Designing a minibinder for a helicase-associated domain

The binder covers a mostly helical surface on its target, a helicase-associated domain-containing protein from Streptomycetaceae. This surface is rich in alanine, with larger nonpolar side chains, a few charged residues and some loop backbone mixed in.

Target sequence: MRWARRSGPAATSCSSHGLSAAFARGVAALAQYLAREGTLSVPRAHAEQLPDGTTIKLGTWLMNTKNRRDKLTGPQRAALAEIGVEWV

Starting binder, 90 residues long: SSRMIRAKIRAITNKIYRGVSLYSQGDLSAAVAVLTADEQDEEQDDTEEALSRRIWRGITRAPRRLRLNVQLLKRVEREEARASGLSQNQ

Predicted structure:
């Protein structure tokens, strides 16, 4: 009873759930890129394929995320700082 | 050894991906279990707020460990390349 099955549209909507999950997926894609390439110099046009076959426009995502640094939550900024993202 | 560091990098990368995937699917308990598997996390609070906080904590800590291991790998690979002469004929 502590955790009911997810019955809402969390994974399929543009709600706050999607926004939060989208950021987490961006971090996962960035981590995968770093593990493979050894750097966070991601080309603007780069798309990173995740193991489930889906693709994230990682270059664009990273640039947009850097440009909105002041709008990120503390945990979001911490996750990017910890992986080694350099602002600007 | 570089093999051990690469295995650790692979494990951390997989942990992040799987934890985030479970989080995206709404399976918060599974996401926490994956993200804290190697940290011996003793927190037992399973409220939605606590699970979310634990997930984001894991998403913060695991990338740090990944970055540190990538940096370590580069140092070890440089030492191995230096010993073998691997990098100087480019």
């Amino acid at each position: 009873m502590r955790w009911a099955r997810r019955s809402g549209p969390a994974a399929t909507s543009c709600s706050s759930h999607g926004l939060s999950a989208a950021f987490a997926r961006g971090v996962a894609a960035l981590a995968q890129y770093l593990a493979r390439e050894g750097t966070l110099s991601v080309p603007r046009a780069h798309a990173e394929q995740l193991p489930d076959g889906t693709t994230i426009k990682l270059g664009t995502w990273l640039m947009n995320t850097k440009n909105r640094r002041d709008k990120l939550t503390g945990p979001q900024r911490a996750a990017l700082a910890e992986i080694g993202v350099e602002w600007v | 050894s570089s093999r051990m560091i690469r295995a650790k990098i692979r494990a951390i990368t997989n942990k992040i991906y799987r934890g985030v995937s479970l989080y995206s699917q709404g399976d918060l308990s599974a996401a926490v279990a994956v993200l804290t598997a190697d940290e011996q996390d003793e927190e037992q609070d399973d409220t939605e707020e606590a699970l979310s906080r634990r997930i984001w904590r894991g998403i913060t800590r695991a990338p740090r460990r990944l970055r540190l291991n990538v940096q370590l790998l580069k140092r070890v690979e440089r030492e191995e390349a230096r010993a073998s002469g691997l990098s100087q004929n480019q």

The binder meets the target with two helices. Helix 1 presents I9, T13, I16, Y17, V20 and Y23, while helix 3 presents W56, T60, P63, R64, L66, R67, V70 and K74. All structures and all shifts in binding described here are computed, with no measurement to confirm them. Each variant is made from the running best, initially the starting design, and compared with it.

1. What does W56K do in the binder's helix 3? It is predicted to impair binding severely. The tryptophan rests against target F23, A24 and P75, and with lysine there is no reliable model of the complex. A flexible, charged side chain probably cannot replace a broad aromatic ring on this nonpolar patch.

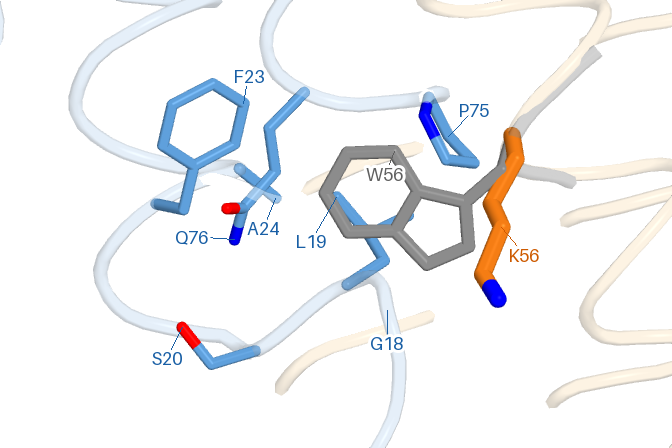
W56K is shown near target F23, A24 and P75, with the old side chain gray, the new one orange and target residues blue. Throughout, dashed lines are the polar contacts of just the one model drawn; some don't hold up in repeat predictions, and the text doesn't count them.

2. How do T60L and L66M, both in helix 3, fare together? The pair is predicted to destabilize the complex greatly. Binder T60 originally touches target A78 and E82, and binder L66 lies against target A31 and L34. The variant cannot be placed with confidence. Either longer side chain might fit poorly against the target's helices, but their effects cannot be separated.

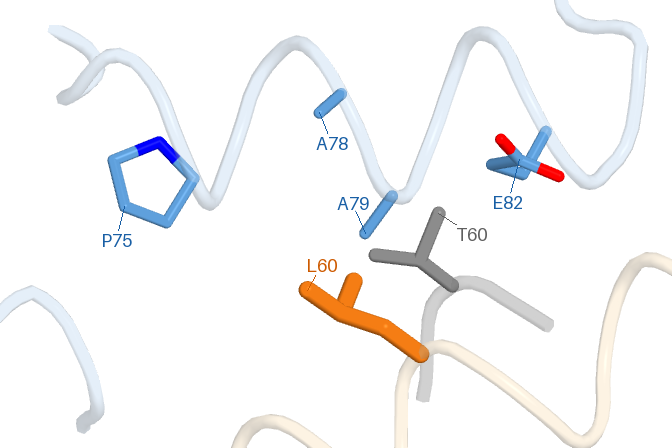
T60L is drawn with target P75, A78, A79 and E82.

3. What follows from E48M in helix 3? Predicted binding stays about the same, and the change is not kept. Neither glutamate nor methionine holds a lasting contact with the target in this comparison, which may be why losing the charge matters little.

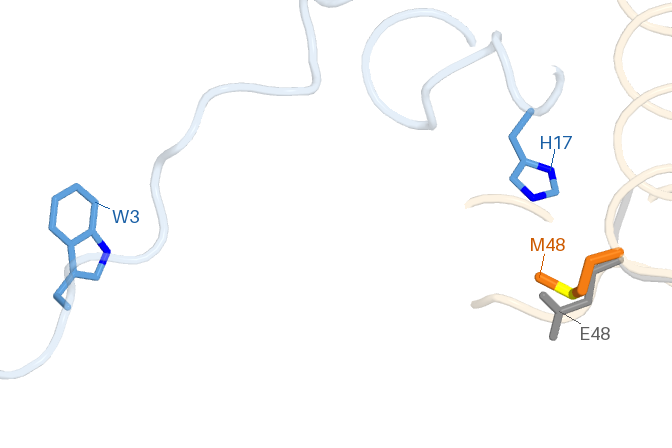
E48M appears with target W3 and H17.

4. How does the complex respond to R67D in helix 3? A large destabilization is predicted. The arginine hydrogen-bonds to the backbone of target E82 and leans on target I83, whereas the variant has no dependable bound arrangement. Aspartate is much shorter and cannot donate that bond, and its negative charge may also repel the target glutamate.

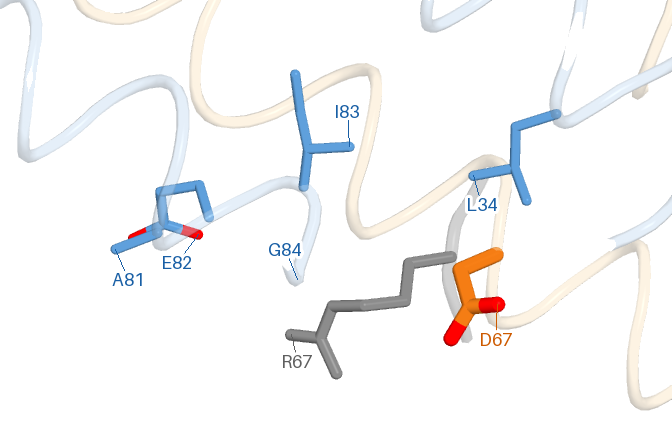
R67D is shown with target L34, E82, I83 and G84.

5. Does D46E, in a binder loop, alter binding? It is predicted to leave binding essentially unchanged and is not carried forward. The side chain lengthens but stays acidic, and neither version engages the target steadily. Elsewhere, binder W56 loses contact with target A24 at no evident cost.

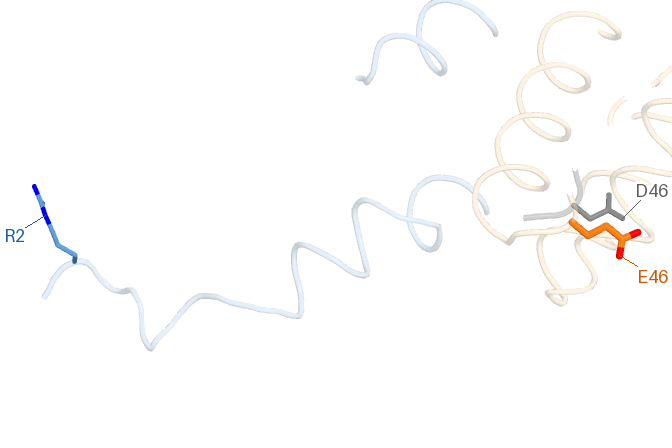
D46E is drawn with target R2.

6. What is the effect of Y17F in helix 1? The predicted stability of the complex holds about level, so tyrosine stays. Phenylalanine still lies against target L50, P51 and D52 but lacks the hydrogen bond to the D52 backbone. That bond appears dispensable while the ring's packing remains.

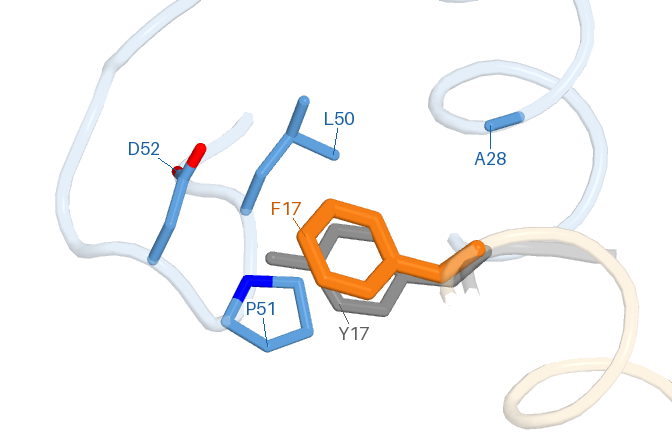
Y17F appears with target A28, L50, P51 and D52.

7. What happens when G26M in a binder loop joins E48L in helix 3? Together they are predicted to impair binding heavily. Neither original residue has a persistent target contact, and the variant's placement is uncertain, so contacts do not explain the result. Glycine permits backbone turns that other residues resist, and the loop may need it, but G26M is not tested alone.

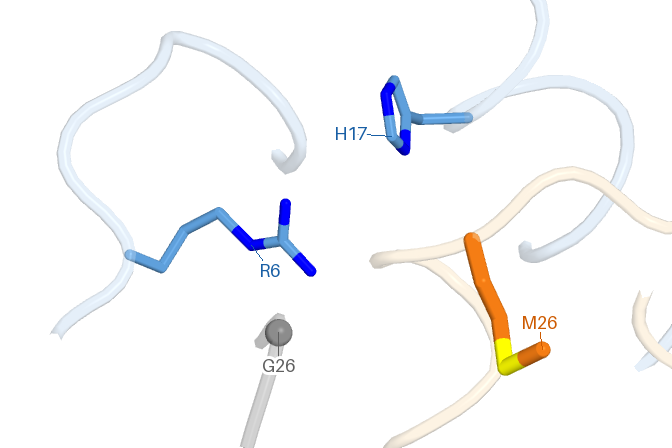
G26M is shown with target R6 and H17, with the variant overlaid on the earlier design's pose.

8. How does L66F in helix 3 compare with the running best? It is predicted to destabilize the complex sharply. Leucine fits against target A31 and L34, while phenylalanine yields no trustworthy bound structure. Both are nonpolar, so the likely problem is the size and rigidity of the ring.

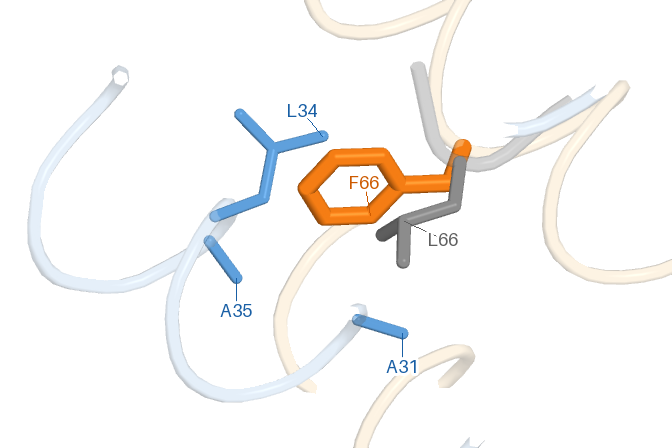
L66F is drawn with target A31, L34 and A35.

9. What does V70Q do in helix 3? This change is predicted to impair binding greatly. Valine touches target L34 and G38, whereas glutamine shifts to target A35 and hydrogen-bonds to its backbone. Helix 3 gains other contacts, but binder I9, T13 and W56 lose target A35, Q32 and A24, respectively. The new hydrogen bond apparently cannot make up for the disturbed packing.

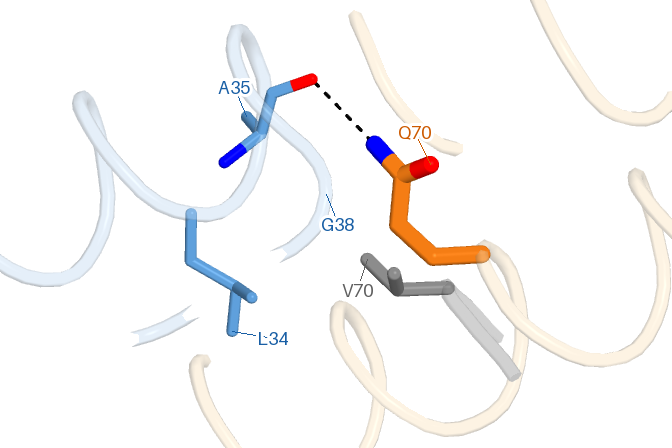
V70Q appears with target L34, A35 and G38.

10. Where do I16M and Q25D, both in helix 1, leave the design? They are predicted to impair binding. Binder residue 16 keeps target A31 but trades target A28 for V27, while binder residue 25 has no stable contact in either form. Among other shifts, binder T13 loses target A35 and binder T60 loses target E82. Methionine may reseat the helix unfavorably, though the aspartate could also contribute.

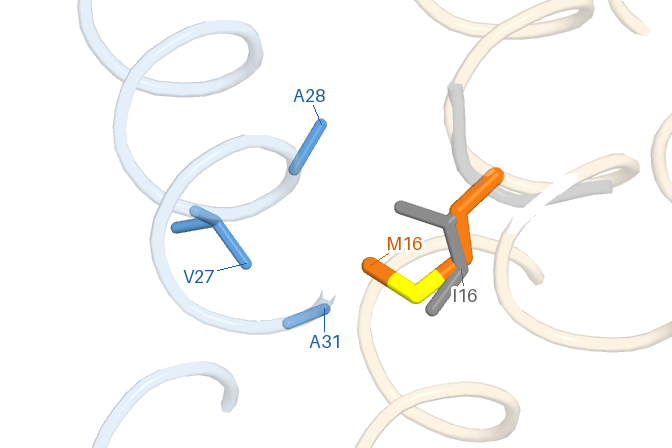
I16M is shown with target V27, A28 and A31.

11. What comes of Y23L in helix 1 with Q44D in a binder loop? Little difference in binding is predicted, and neither change is kept. The tyrosine covers target A21 and A24, while leucine turns to target L19, which binder I55 now also touches. The loop residue remains unengaged. The new packing may offset the losses, which include binder W56 on target A24 and binder T60 on target A78.

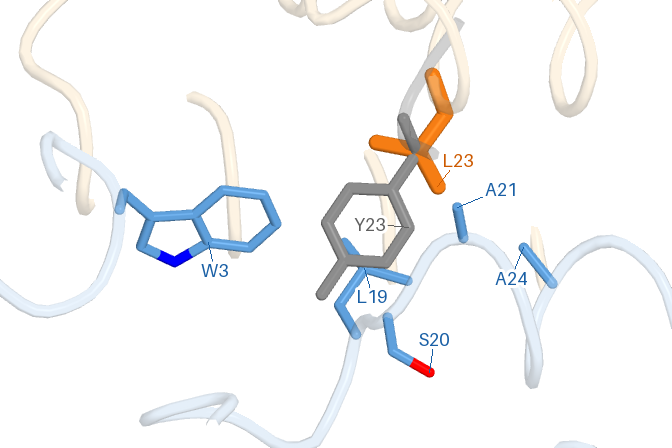
Y23L is drawn with target L19, S20, A21 and A24.

12. How does helix 1 take Y17S together with V20L? The combination is predicted to destabilize the complex severely. Binder Y17 originally meets target L50, P51 and D52, and binder V20 sits among target A24, R25 and A28. No convincing bound model emerges for the variant. Serine gives up the ring that Y17F preserves, and leucine may crowd the target helix, so either could be responsible.

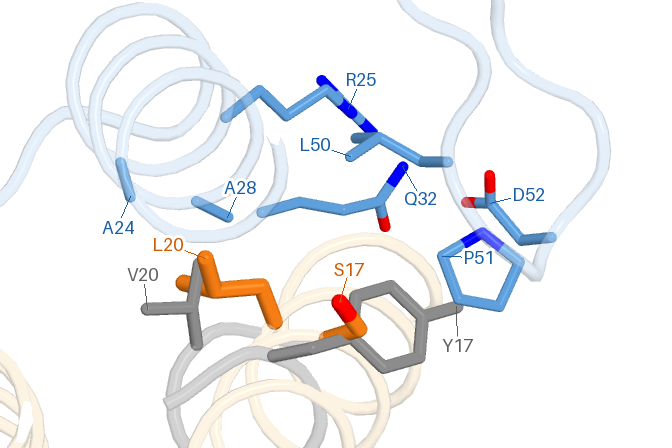
Y17S and V20L appear with target A24, R25, A28, L50, P51 and D52.

13. What is the result of V70H in helix 3? A large impairment of binding is predicted. Histidine keeps target G38 and reaches target A35 but leaves target L34. Despite gains elsewhere, binder T60 also loses target A78 and E82. As with glutamine, a larger, more polar residue gives up target L34, suggesting that compact, nonpolar valine suits this spot.

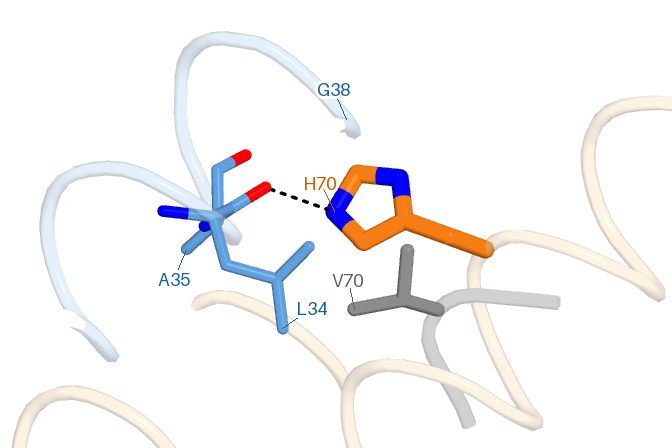
V70H is shown with target L34, A35 and G38.

14. How does S24E in helix 1 affect the complex? It is predicted to stabilize it, and this variant becomes the running best. Serine only grazes target A21 and R25, whereas glutamate rests against both and forms a salt bridge with the arginine. Binder Y23 and W56 also pick up target S20. Longer reach and a complementary charge probably account for the gain.

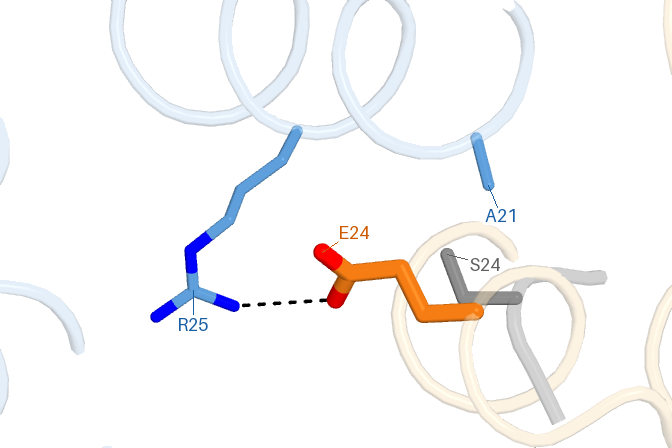
S24E is drawn with target A21 and R25.

15. With S24E in place, what do E42L in a binder loop and P63L in helix 3 do? They are predicted to improve binding, and both enter the running best. Proline touches only target I83, while leucine spans target V27, A79 and I83. Binder W56 gains target A79, and binder R67 forms a salt bridge with target E82. Binder residue 42 has no sustained contact either way. P63L is thus the likelier cause, adding nonpolar packing and perhaps relieving a proline's strain on the helix, but it is not tested alone.

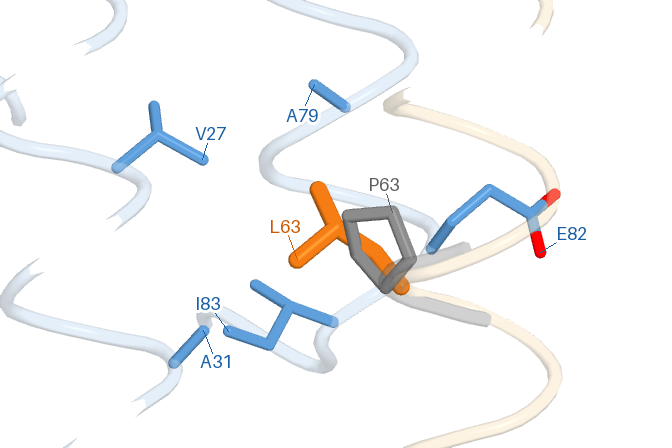
P63L appears with target V27, A31, A79, E82 and I83.

16. What happens with T13D in helix 1 and L63V in helix 3? Binding is predicted to stay much as it is, so the running best stands. Aspartate keeps threonine's contacts with target Q32 and A35. Valine retains target A79 and I83 and exchanges target V27 for E82. Binder W56 now reaches target V27, which may compensate for the smaller side chain.

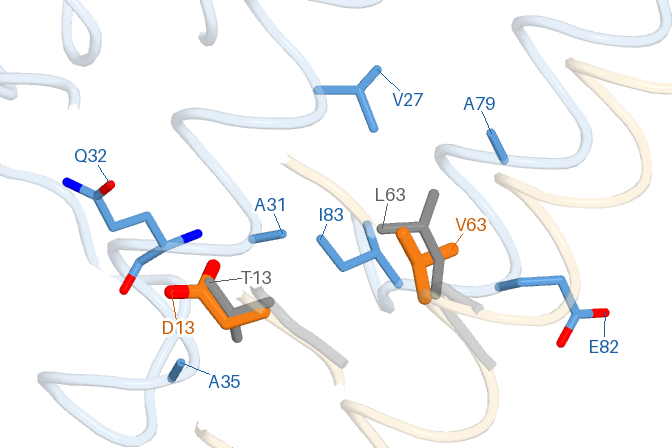
L63V and T13D are shown with target V27, Q32, A35, A79, E82 and I83.

17. How do Y23L in helix 1 and L63K in helix 3 perform together? They are predicted to impair binding drastically. In the running best, binder Y23 touches target S20, A21 and A24, and binder L63 covers target V27, A79 and I83. The variant's position on the target is unresolved. Since Y23L is tolerated in variant 11, albeit in another background, a lysine charge on the nonpolar patch is the more plausible cause.

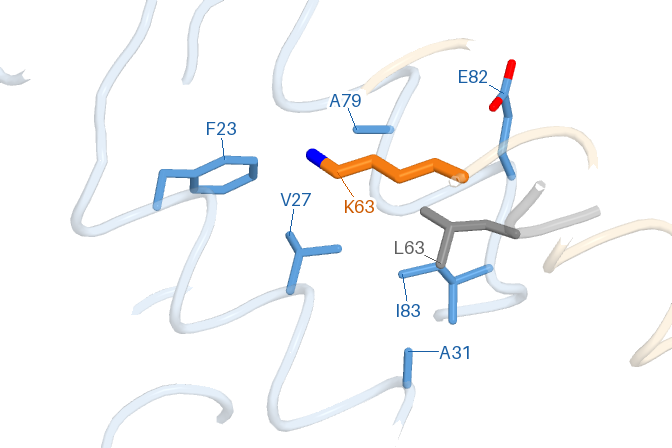
L63K is drawn with target F23, V27, A79 and I83.

18. What do Y23M in helix 1 and L63I in helix 3 bring? The pair is predicted to destabilize the complex and is not kept. Methionine retains target A21 and A24 but loses target S20, and isoleucine trades target V27 for E82. Binder E24, T60 and L66 also lose target A21, A78 and L34, respectively. Valine makes the same trade in variant 16 with no net penalty, so the wider loosening may matter more, and neither change can be singled out.

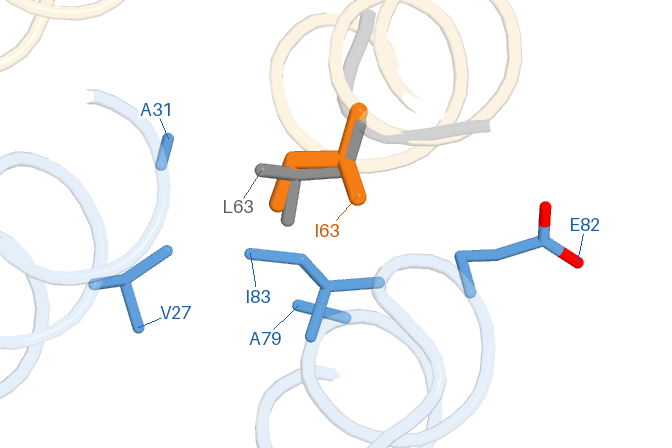
L63I appears with target V27, A79, E82 and I83.

The best design overall is variant 15, which carries S24E, E42L and P63L. Together these changes are predicted to improve binding greatly over the start, and the interface is modelled with confidence.

Final binder sequence: SSRMIRAKIRAITNKIYRGVSLYEQGDLSAAVAVLTADEQDLEQDDTEEALSRRIWRGITRALRRLRLNVQLLKRVEREEARASGLSQNQ

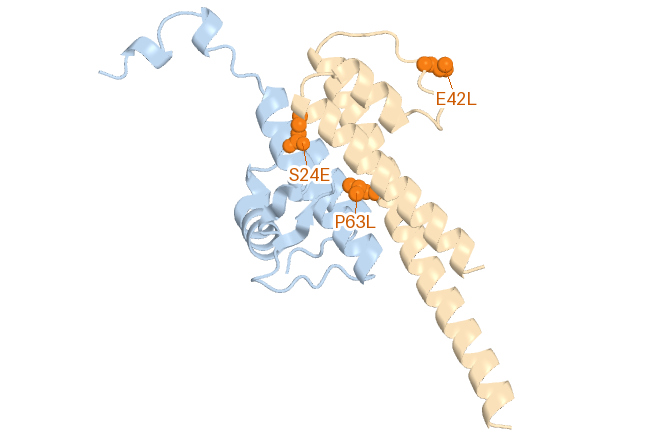
The final complex is shown with the target pale blue, the binder pale orange and the side chains that differ from the start as orange spheres.

The predictions favor a binder with closely fitted nonpolar side chains along helix 3. They point to tryptophan at 56 against target F23 and P75, leucine or perhaps valine at 63 against target A79 and I83, and leucine at 66 with valine at 70 around target L34. On helix 1, an aromatic ring at 17 suffices without its hydroxyl. Binder I16, V20 and T60 seem worth keeping, though the evidence comes only from paired changes.

Charge is favored where it has a partner: glutamate at binder 24 for target R25, and arginine at binder 67 for the backbone and side chain of target E82. The predictions argue against lysine at binder 56 and probably 63, aspartate at 67, a bulky ring at 66, and larger polar residues at 70, even one that adds a hydrogen bond.